Fitting a helical minibinder to a Knr4/Smi1-like protein

A surface crowded with carboxylates poses an awkward chemical problem. Those groups are comfortable in water, so a binder that covers them must offer replacement partners while also fitting the tyrosines and exposed backbone between them. Our target, a Knr4/Smi1-like domain-containing protein from Paenibacillus, presented just such a surface.

The target sequence was: MSAHLRPDYTASLGSGHREGQPAISDIVPDAPKLLQAIYSQVSGTSSDEEEPSLIEFIPGYRLIHIQEYVQEIKVLESILKEKGCSGGGTVLPILTNYGSDFICYYQSEDGTERICDLLHDYGDLAVMYDSPEKFLETLCEFYKQEVYFLDEEGYLDCDLVLEGEVGAALNPSANYWSE

The starting binder, 73 residues long, was: MKLSERQKRFLRYRLYKAIIKAGNKGNKKSPQDLFDEFIPELEELENVDDEDLRLFMRFFRRVYLFQQFKRNR

Co-folded model of the target and the binder:
């Protein structure tokens, strides 16, 4: 997922199948295929990871470590309850930052799946990717087209203009990219 | 005239990156002084209101404090 251009980061994510570590299906009954696919391959990044080049799955966000997933669900549920923004749908965290913002799996009551951006203090769920498949496809394309790249200090960085163009092309239902 | 969701995310990313890079350079400035260096960049966006600035500073302080906890274990 994160491309082999970042081998130390890729190695830092750990393996998905581990003795003594919960499976995502143990935490979330009937876990979405996206989450099963992610955590079958990797464990994620611990919130206390100190090396900045090993934190970011995408610019600004880490992939939630499976051992911390229950805690992050609690944080997300607290925000959703306070803000009343879930619309009756199922919301599950995927990526987070150190300010309690999330990029989330969202399934509406009719079964439609989206990936949404949540800024905890604004409290709006904004559709960011049209589907879980588009989330993965768009991220792969961001790396292929160098929307995401490493800066001269080795940290993950992003081409904002190109991000908007590629994001909009792959996710035409999401106004997020054309704003 | 409001900030878009993508703009808000990017500004938070920029603030986060500033904290990381300042810490790597042995920064001695207070959180407020570091945030104040970003004010001109935020003010280039005509639609940043006082509530946006308050929320960005709150986000900035949370990340700064979390980074300090990691270093001080």
């Amino acid at each position: 997922m994160s491309a082999h251009l970042r081998p130390d980061y890729t190695a830092s994510l750990g393996s998905g199948h581990r003795e003594g570590q919960p499976a995502i299906s143990d935490i979330v009954p009937d876990a979405p295929k996206l989450l099963q696919a992610i955590y079958s391959q990797v464990s994620g990044t611990s919130s206390d990871e100190e090396e900045p080049s090993l934190i970011e799955f995408i610019p600004g966000y880490r992939l939630i470590h499976i051992q911390e997933y229950v805690q992050e669900i609690k944080v997300l549920e607290s925000i959703l309850k306070e803000k009343g923004c879930s619309g009756g749908g199922t919301v599950l965290p995927i990526l987070t930052n150190y300010g309690s913002d999330f990029i989330c799996y969202y399934q509406s009551e009719d079964g439609t799946e989206r990936i949404c951006d949540l800024l905890h203090d604004y409290g709006d769920l904004a559709v960011m990717y049209d589907s879980p498949e588009k989330f993965l496809e768009t991220l792969c394309e961001f790396y292929k087209q160098e929307v995401y790249f490493l800066d001269e200090e080795g940290y993950l960085d992003c081409d904002l203009v190109l991000e908007g163009e590629v994001g909009a092309a792959l996710n035409p239902s999401a106004n997020y990219w054309s704003e | 005239m409001k900030l878009s969701e993508r703009q808000k995310r990017f500004l938070r990313y920029r603030l986060y990156k500033a904290i990381i890079k300042a810490g790597n350079k042995g920064n001695k400035k207070s959180p407020q002084d570091l945030f104040d260096e970003f004010i001109p960049e935020l003010e280039e966006l005509e639609n940043v209101d006082d509530e946006d600035l308050r929320l960005f500073m709150r986000f900035f302080r949370r990340v700064y404090l979390f980074q300090q906890f990691k270093r001080n274990r």

The binder met the target mainly through its first and third helices. A script made changes one at a time, comparing each variant with the template, meaning the best design so far. All structures were computed, as was every judgment that binding rose, fell or held steady; nothing was measured.

The E5Q variant was predicted to bind more strongly. In the binder's first helix, Glu5 had placed a negative charge near the target's Asp117 and Asp124. Glutamine, similar in size but neutral, formed hydrogen bonds to the backbone of both and to the Asp117 side chain, while still resting against Tyr176. Replacing repulsion with hydrogen bonding plausibly explained the gain, and this variant became the template.

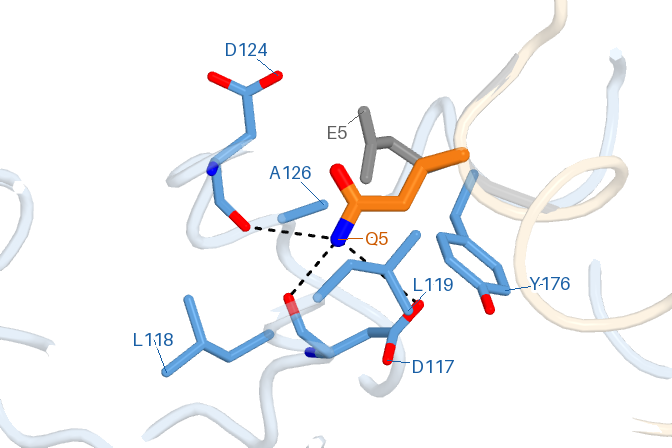
E5Q beside the target's Asp117, Asp124 and Tyr176, with the old side chain gray, the new one orange and target residues blue. Throughout, dashed lines are the polar contacts of just the one model drawn; the text goes by what most predictions agree on, which may be fewer bonds.

Y16Q was likely an improvement. Farther along that helix, Tyr16 had lain against the target's Glu56, Gly60 and Tyr98. Glutamine kept the Tyr98 contact and hydrogen-bonded to the backbone of Gly60 and Tyr98, while the binder's Ile20 moved from Pro52 onto Tyr98 and Tyr155. Shedding the bulky ring may have let the helix settle better. We carried Gln16 forward.

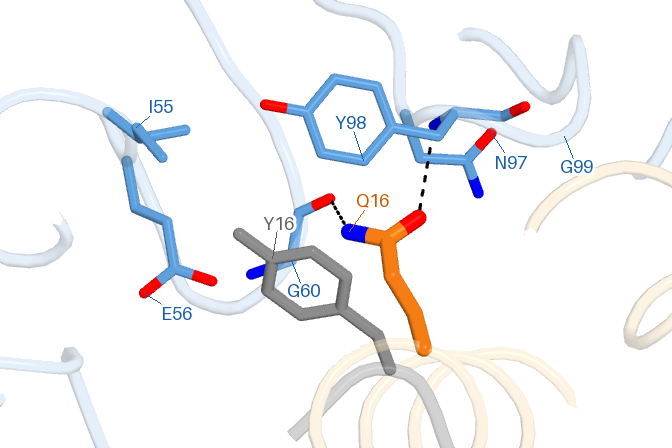
Y16Q with the target's Glu56, Gly60 and Tyr98.

Applied to this binder, K17E was predicted to be neutral for binding. Lys17, next along the helix, had formed a salt bridge with the target's Asp151 and leaned on Tyr155. Glutamate lost both and brought like charges together. The contacts did not explain why this was tolerated, and the template kept lysine.

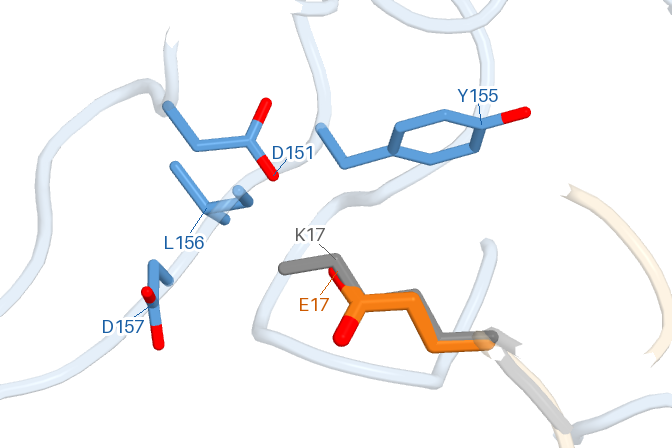
K17E near the target's Asp151 and Tyr155.

Carrying R9H, the binder formed a modelled interaction that roughly matched the template's. From the first helix, Arg9 had paired with the target's Glu163, hydrogen-bonded to Tyr176 and touched Tyr61 and Met128. The shorter histidine retained Tyr61 and bonded to Asp117 instead, while the binder's Gln5 lost its backbone hydrogen bonds. Gains and losses perhaps cancelled, and Arg9 stayed.

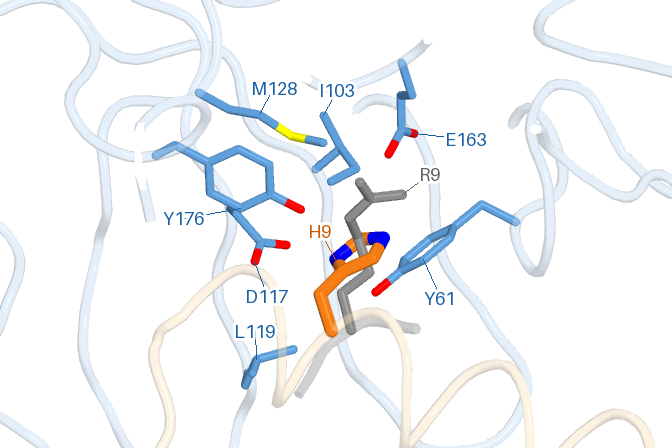
R9H among the target's Tyr61, Asp117, Met128, Glu163 and Tyr176.

The Y13A variant was expected to bind more tightly. Midway along the first helix, Tyr13 had covered the target's Pro59 and Gly60 and hydrogen-bonded to the Leu156 backbone. Alanine only grazed the first two, but the binder's Lys17 now reached that backbone, and its Arg14 paired with Asp157. Removing a large side chain may have made room for its neighbours to engage. Ala13 joined the template.

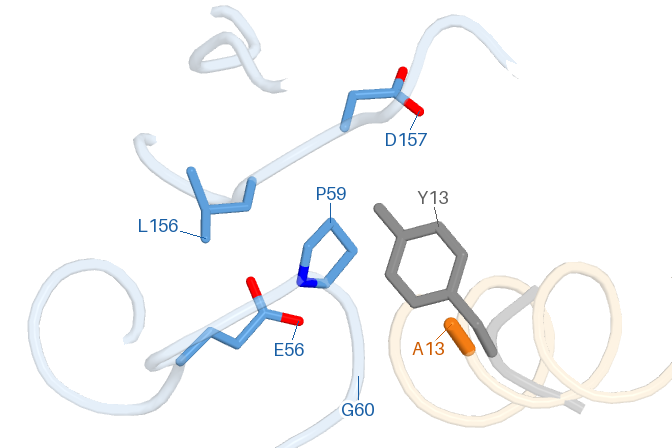
Y13A facing the target's Pro59, Gly60, Leu156 and Asp157.

R12H was likely a step forward. The adjacent Arg12 had bridged the target's Asp101 and Asp121 and touched Tyr122, whereas histidine simply hydrogen-bonded to Asp101. Asp121 now paired with Arg58 and Arg62 of the binder's third helix, although Arg14 lost its bridge and Arg62 its bond to Ser100. One reading is that too many arginines had been competing for the same acidic patch. We kept His12.

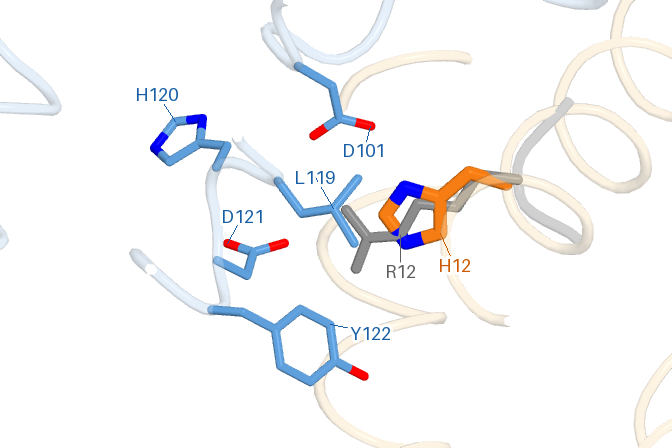
R12H alongside the target's Asp101, Asp121 and Tyr122.

K25R was predicted to leave binding about the same. At this position in the binder's first helix, neither lysine nor arginine made lasting contact with the target, so exchanging one positive charge for another presumably had little to act on. The template was unchanged.

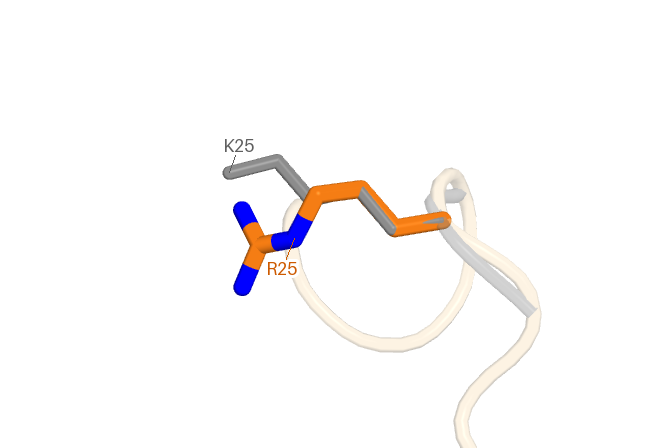
K25R, with no target residue near enough to be drawn.

With I20L, the computed interaction was about as strong as the template's. Ile20, in the first helix, had nestled against the target's Tyr98 and Tyr155, and leucine did likewise. These rings apparently accepted either branching pattern in a hydrophobic partner. Isoleucine remained.

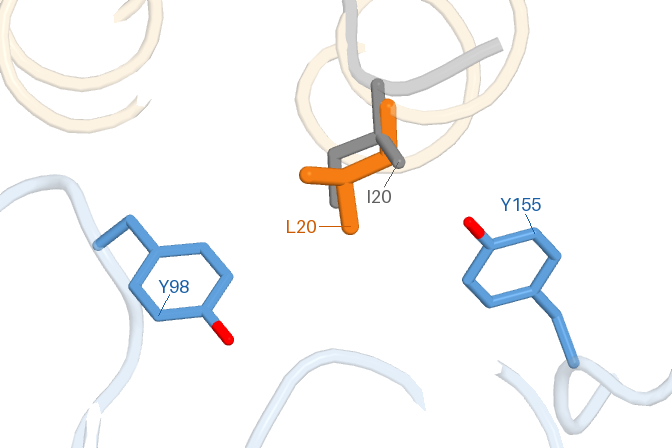
I20L with the target's Tyr98 and Tyr155.

The F60W variant was predicted to bind about as strongly. Phe60, in the binder's third helix, had no persistent target contact, and the larger tryptophan found none either. The binder's Arg58 made additional contact with Asp121, to no evident benefit, and we did not adopt the change.

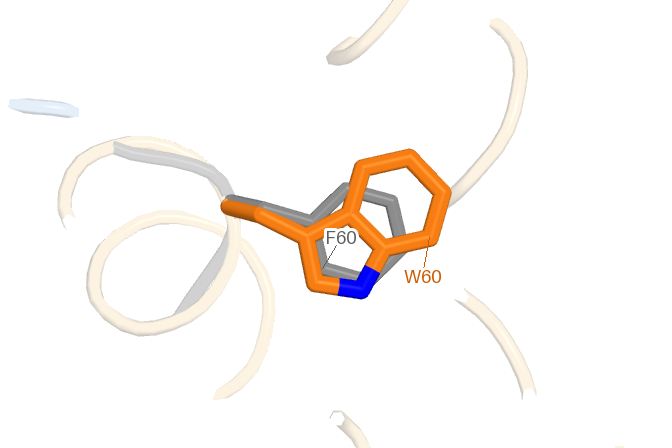
F60W, with no target residue within drawing range.

F66Y was likely a wash. In the third helix, Phe66 had rested on the target's Ser47 and Tyr98. Tyrosine preserved the Tyr98 contact and hydrogen-bonded to Ser47. Such a bond may merely replace one made with water, which would explain why it earned nothing. Phe66 stayed.

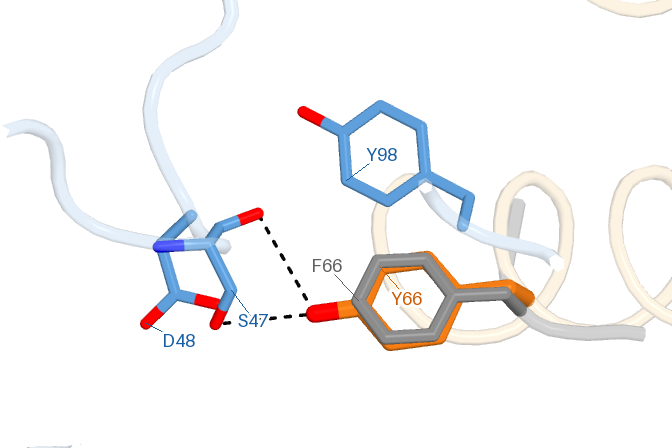
F66Y next to the target's Ser47 and Tyr98.

Applied to the template, R62L was predicted to be severely detrimental to binding. Arg62 had reached from the third helix to pair with the target's Asp121, lie against His120 and hydrogen-bond to the Gly99 backbone. Leucine, shorter and nonpolar, only brushed Tyr98 and His120. New salt bridges from the binder's Arg14 and Lys17 to Asp157 did not compensate, suggesting that this polar niche depended on arginine's reach and charged tip. The change was discarded.

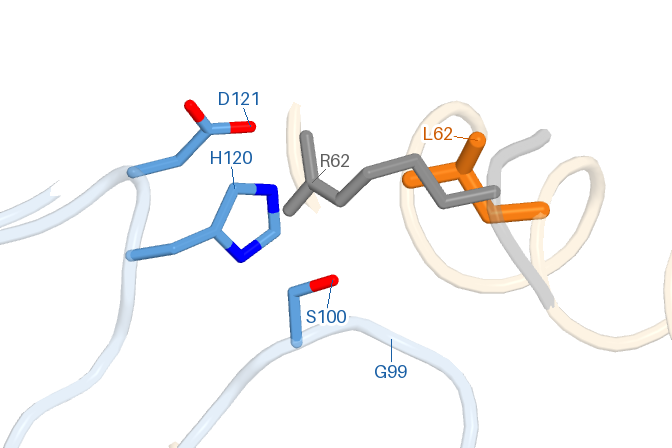
R62L beside the target's Gly99, His120 and Asp121.

Carrying Q16H, the binder was expected to hold the target about as well as the template did. Histidine gave up glutamine's bond to the target's Gly60, kept the one to the Tyr98 backbone and touched both Asn97 and Tyr98. The binder's Arg14 and Lys17 also paired with Asp157. A compact polar ring seemed acceptable here, but Gln16 remained.

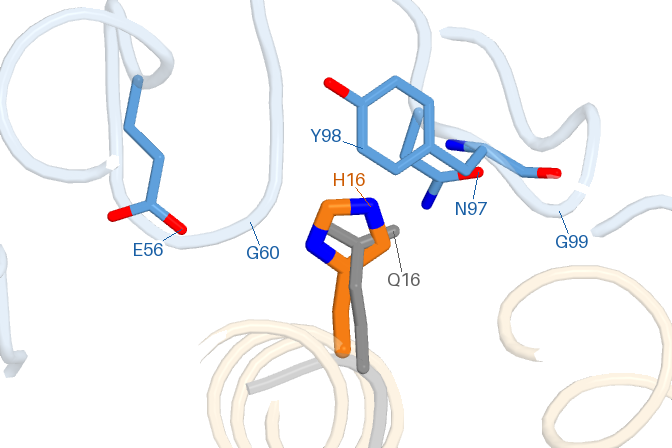
Q16H with the target's Gly60, Asn97 and Tyr98.

The R58Y variant was computed to bind with similar strength. In the third helix, Arg58 had formed a salt bridge with the target's Asp121; tyrosine merely lay against that residue. The bridge may have been dispensable because the binder's Arg62 still supplied one. The template retained Arg58.

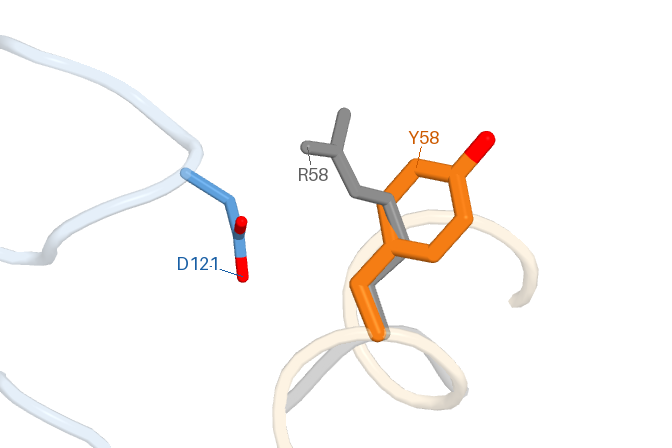
R58Y near the target's Asp121.

R62Y was likely a setback. Tyrosine skimmed the target's Tyr98, Gly99, His120 and Asp121 without reproducing arginine's salt bridge or backbone hydrogen bond. The predicted loss was smaller than with leucine, but both results suggested that bulk could not replace a well-placed positive charge. Arg62 stayed.

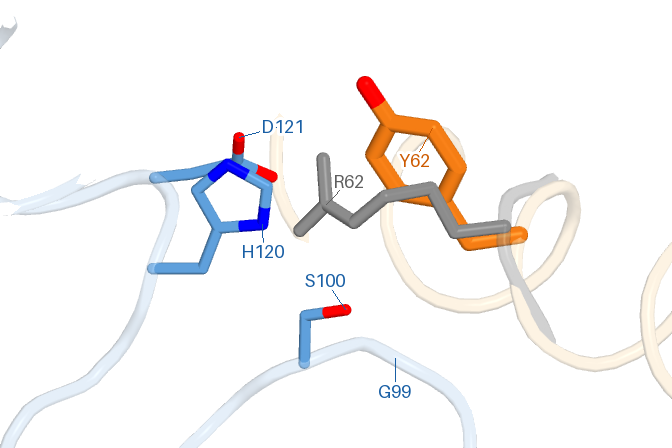
R62Y among the target's Gly99, His120 and Asp121.

Q16S was predicted to be neutral for binding. Serine lost glutamine's hydrogen bonds to the target's Gly60 and Tyr98 backbone and scarcely reached Tyr98. Since glutamine, histidine and serine fared alike, the earlier gain at this position probably owed more to removing tyrosine than to those bonds. Glutamine was retained.

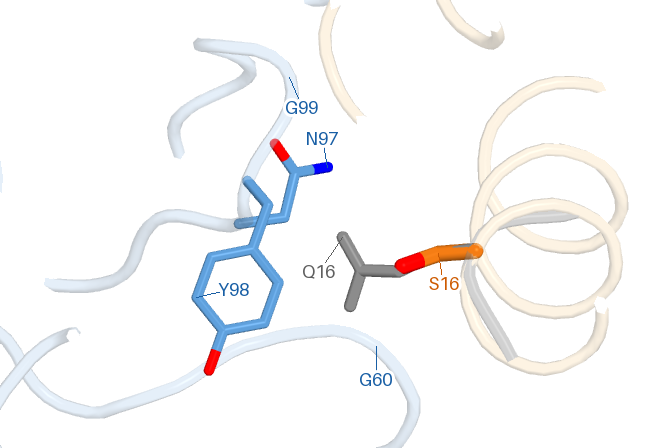
Q16S facing the target's Gly60 and Tyr98.

The best design overall combined E5Q, Y16Q, Y13A and R12H. Its predicted binding was far better than the starting binder's, and its interface was modelled with confidence.

Its sequence was: MKLSQRQKRFLHARLQKAIIKAGNKGNKKSPQDLFDEFIPELEELENVDDEDLRLFMRFFRRVYLFQQFKRNR

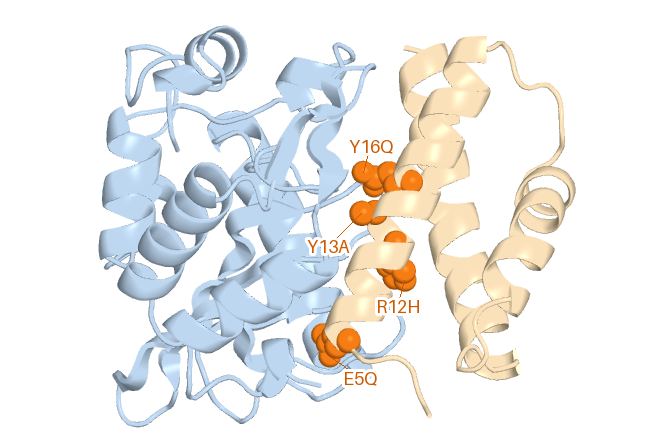
The final complex, with the target pale blue, the binder pale orange and side chains that differ from the start as orange spheres.

What did this target want? Most clearly, the predictions favored arginine at binder position 62, engaging the target's Gly99, His120 and Asp121. Along the first helix, they favored a neutral amide at 5, histidine over arginine at 12, a small residue at 13 and a polar side chain smaller than tyrosine at 16.

Hydrophobic residues at binder position 20 and aromatic ones at 66 suited the surface around the target's Tyr98. The binder's Arg6, Lys21, Phe59 and Lys70 also supported the modelled interface but were never varied, while positions 9, 17 and 58 tolerated the replacements tried. The predictions argued against an acid at 5, tyrosine at 13 or 16, and leucine or tyrosine at 62. Even on this acidic surface, they rewarded the placement of positive charge more than its abundance.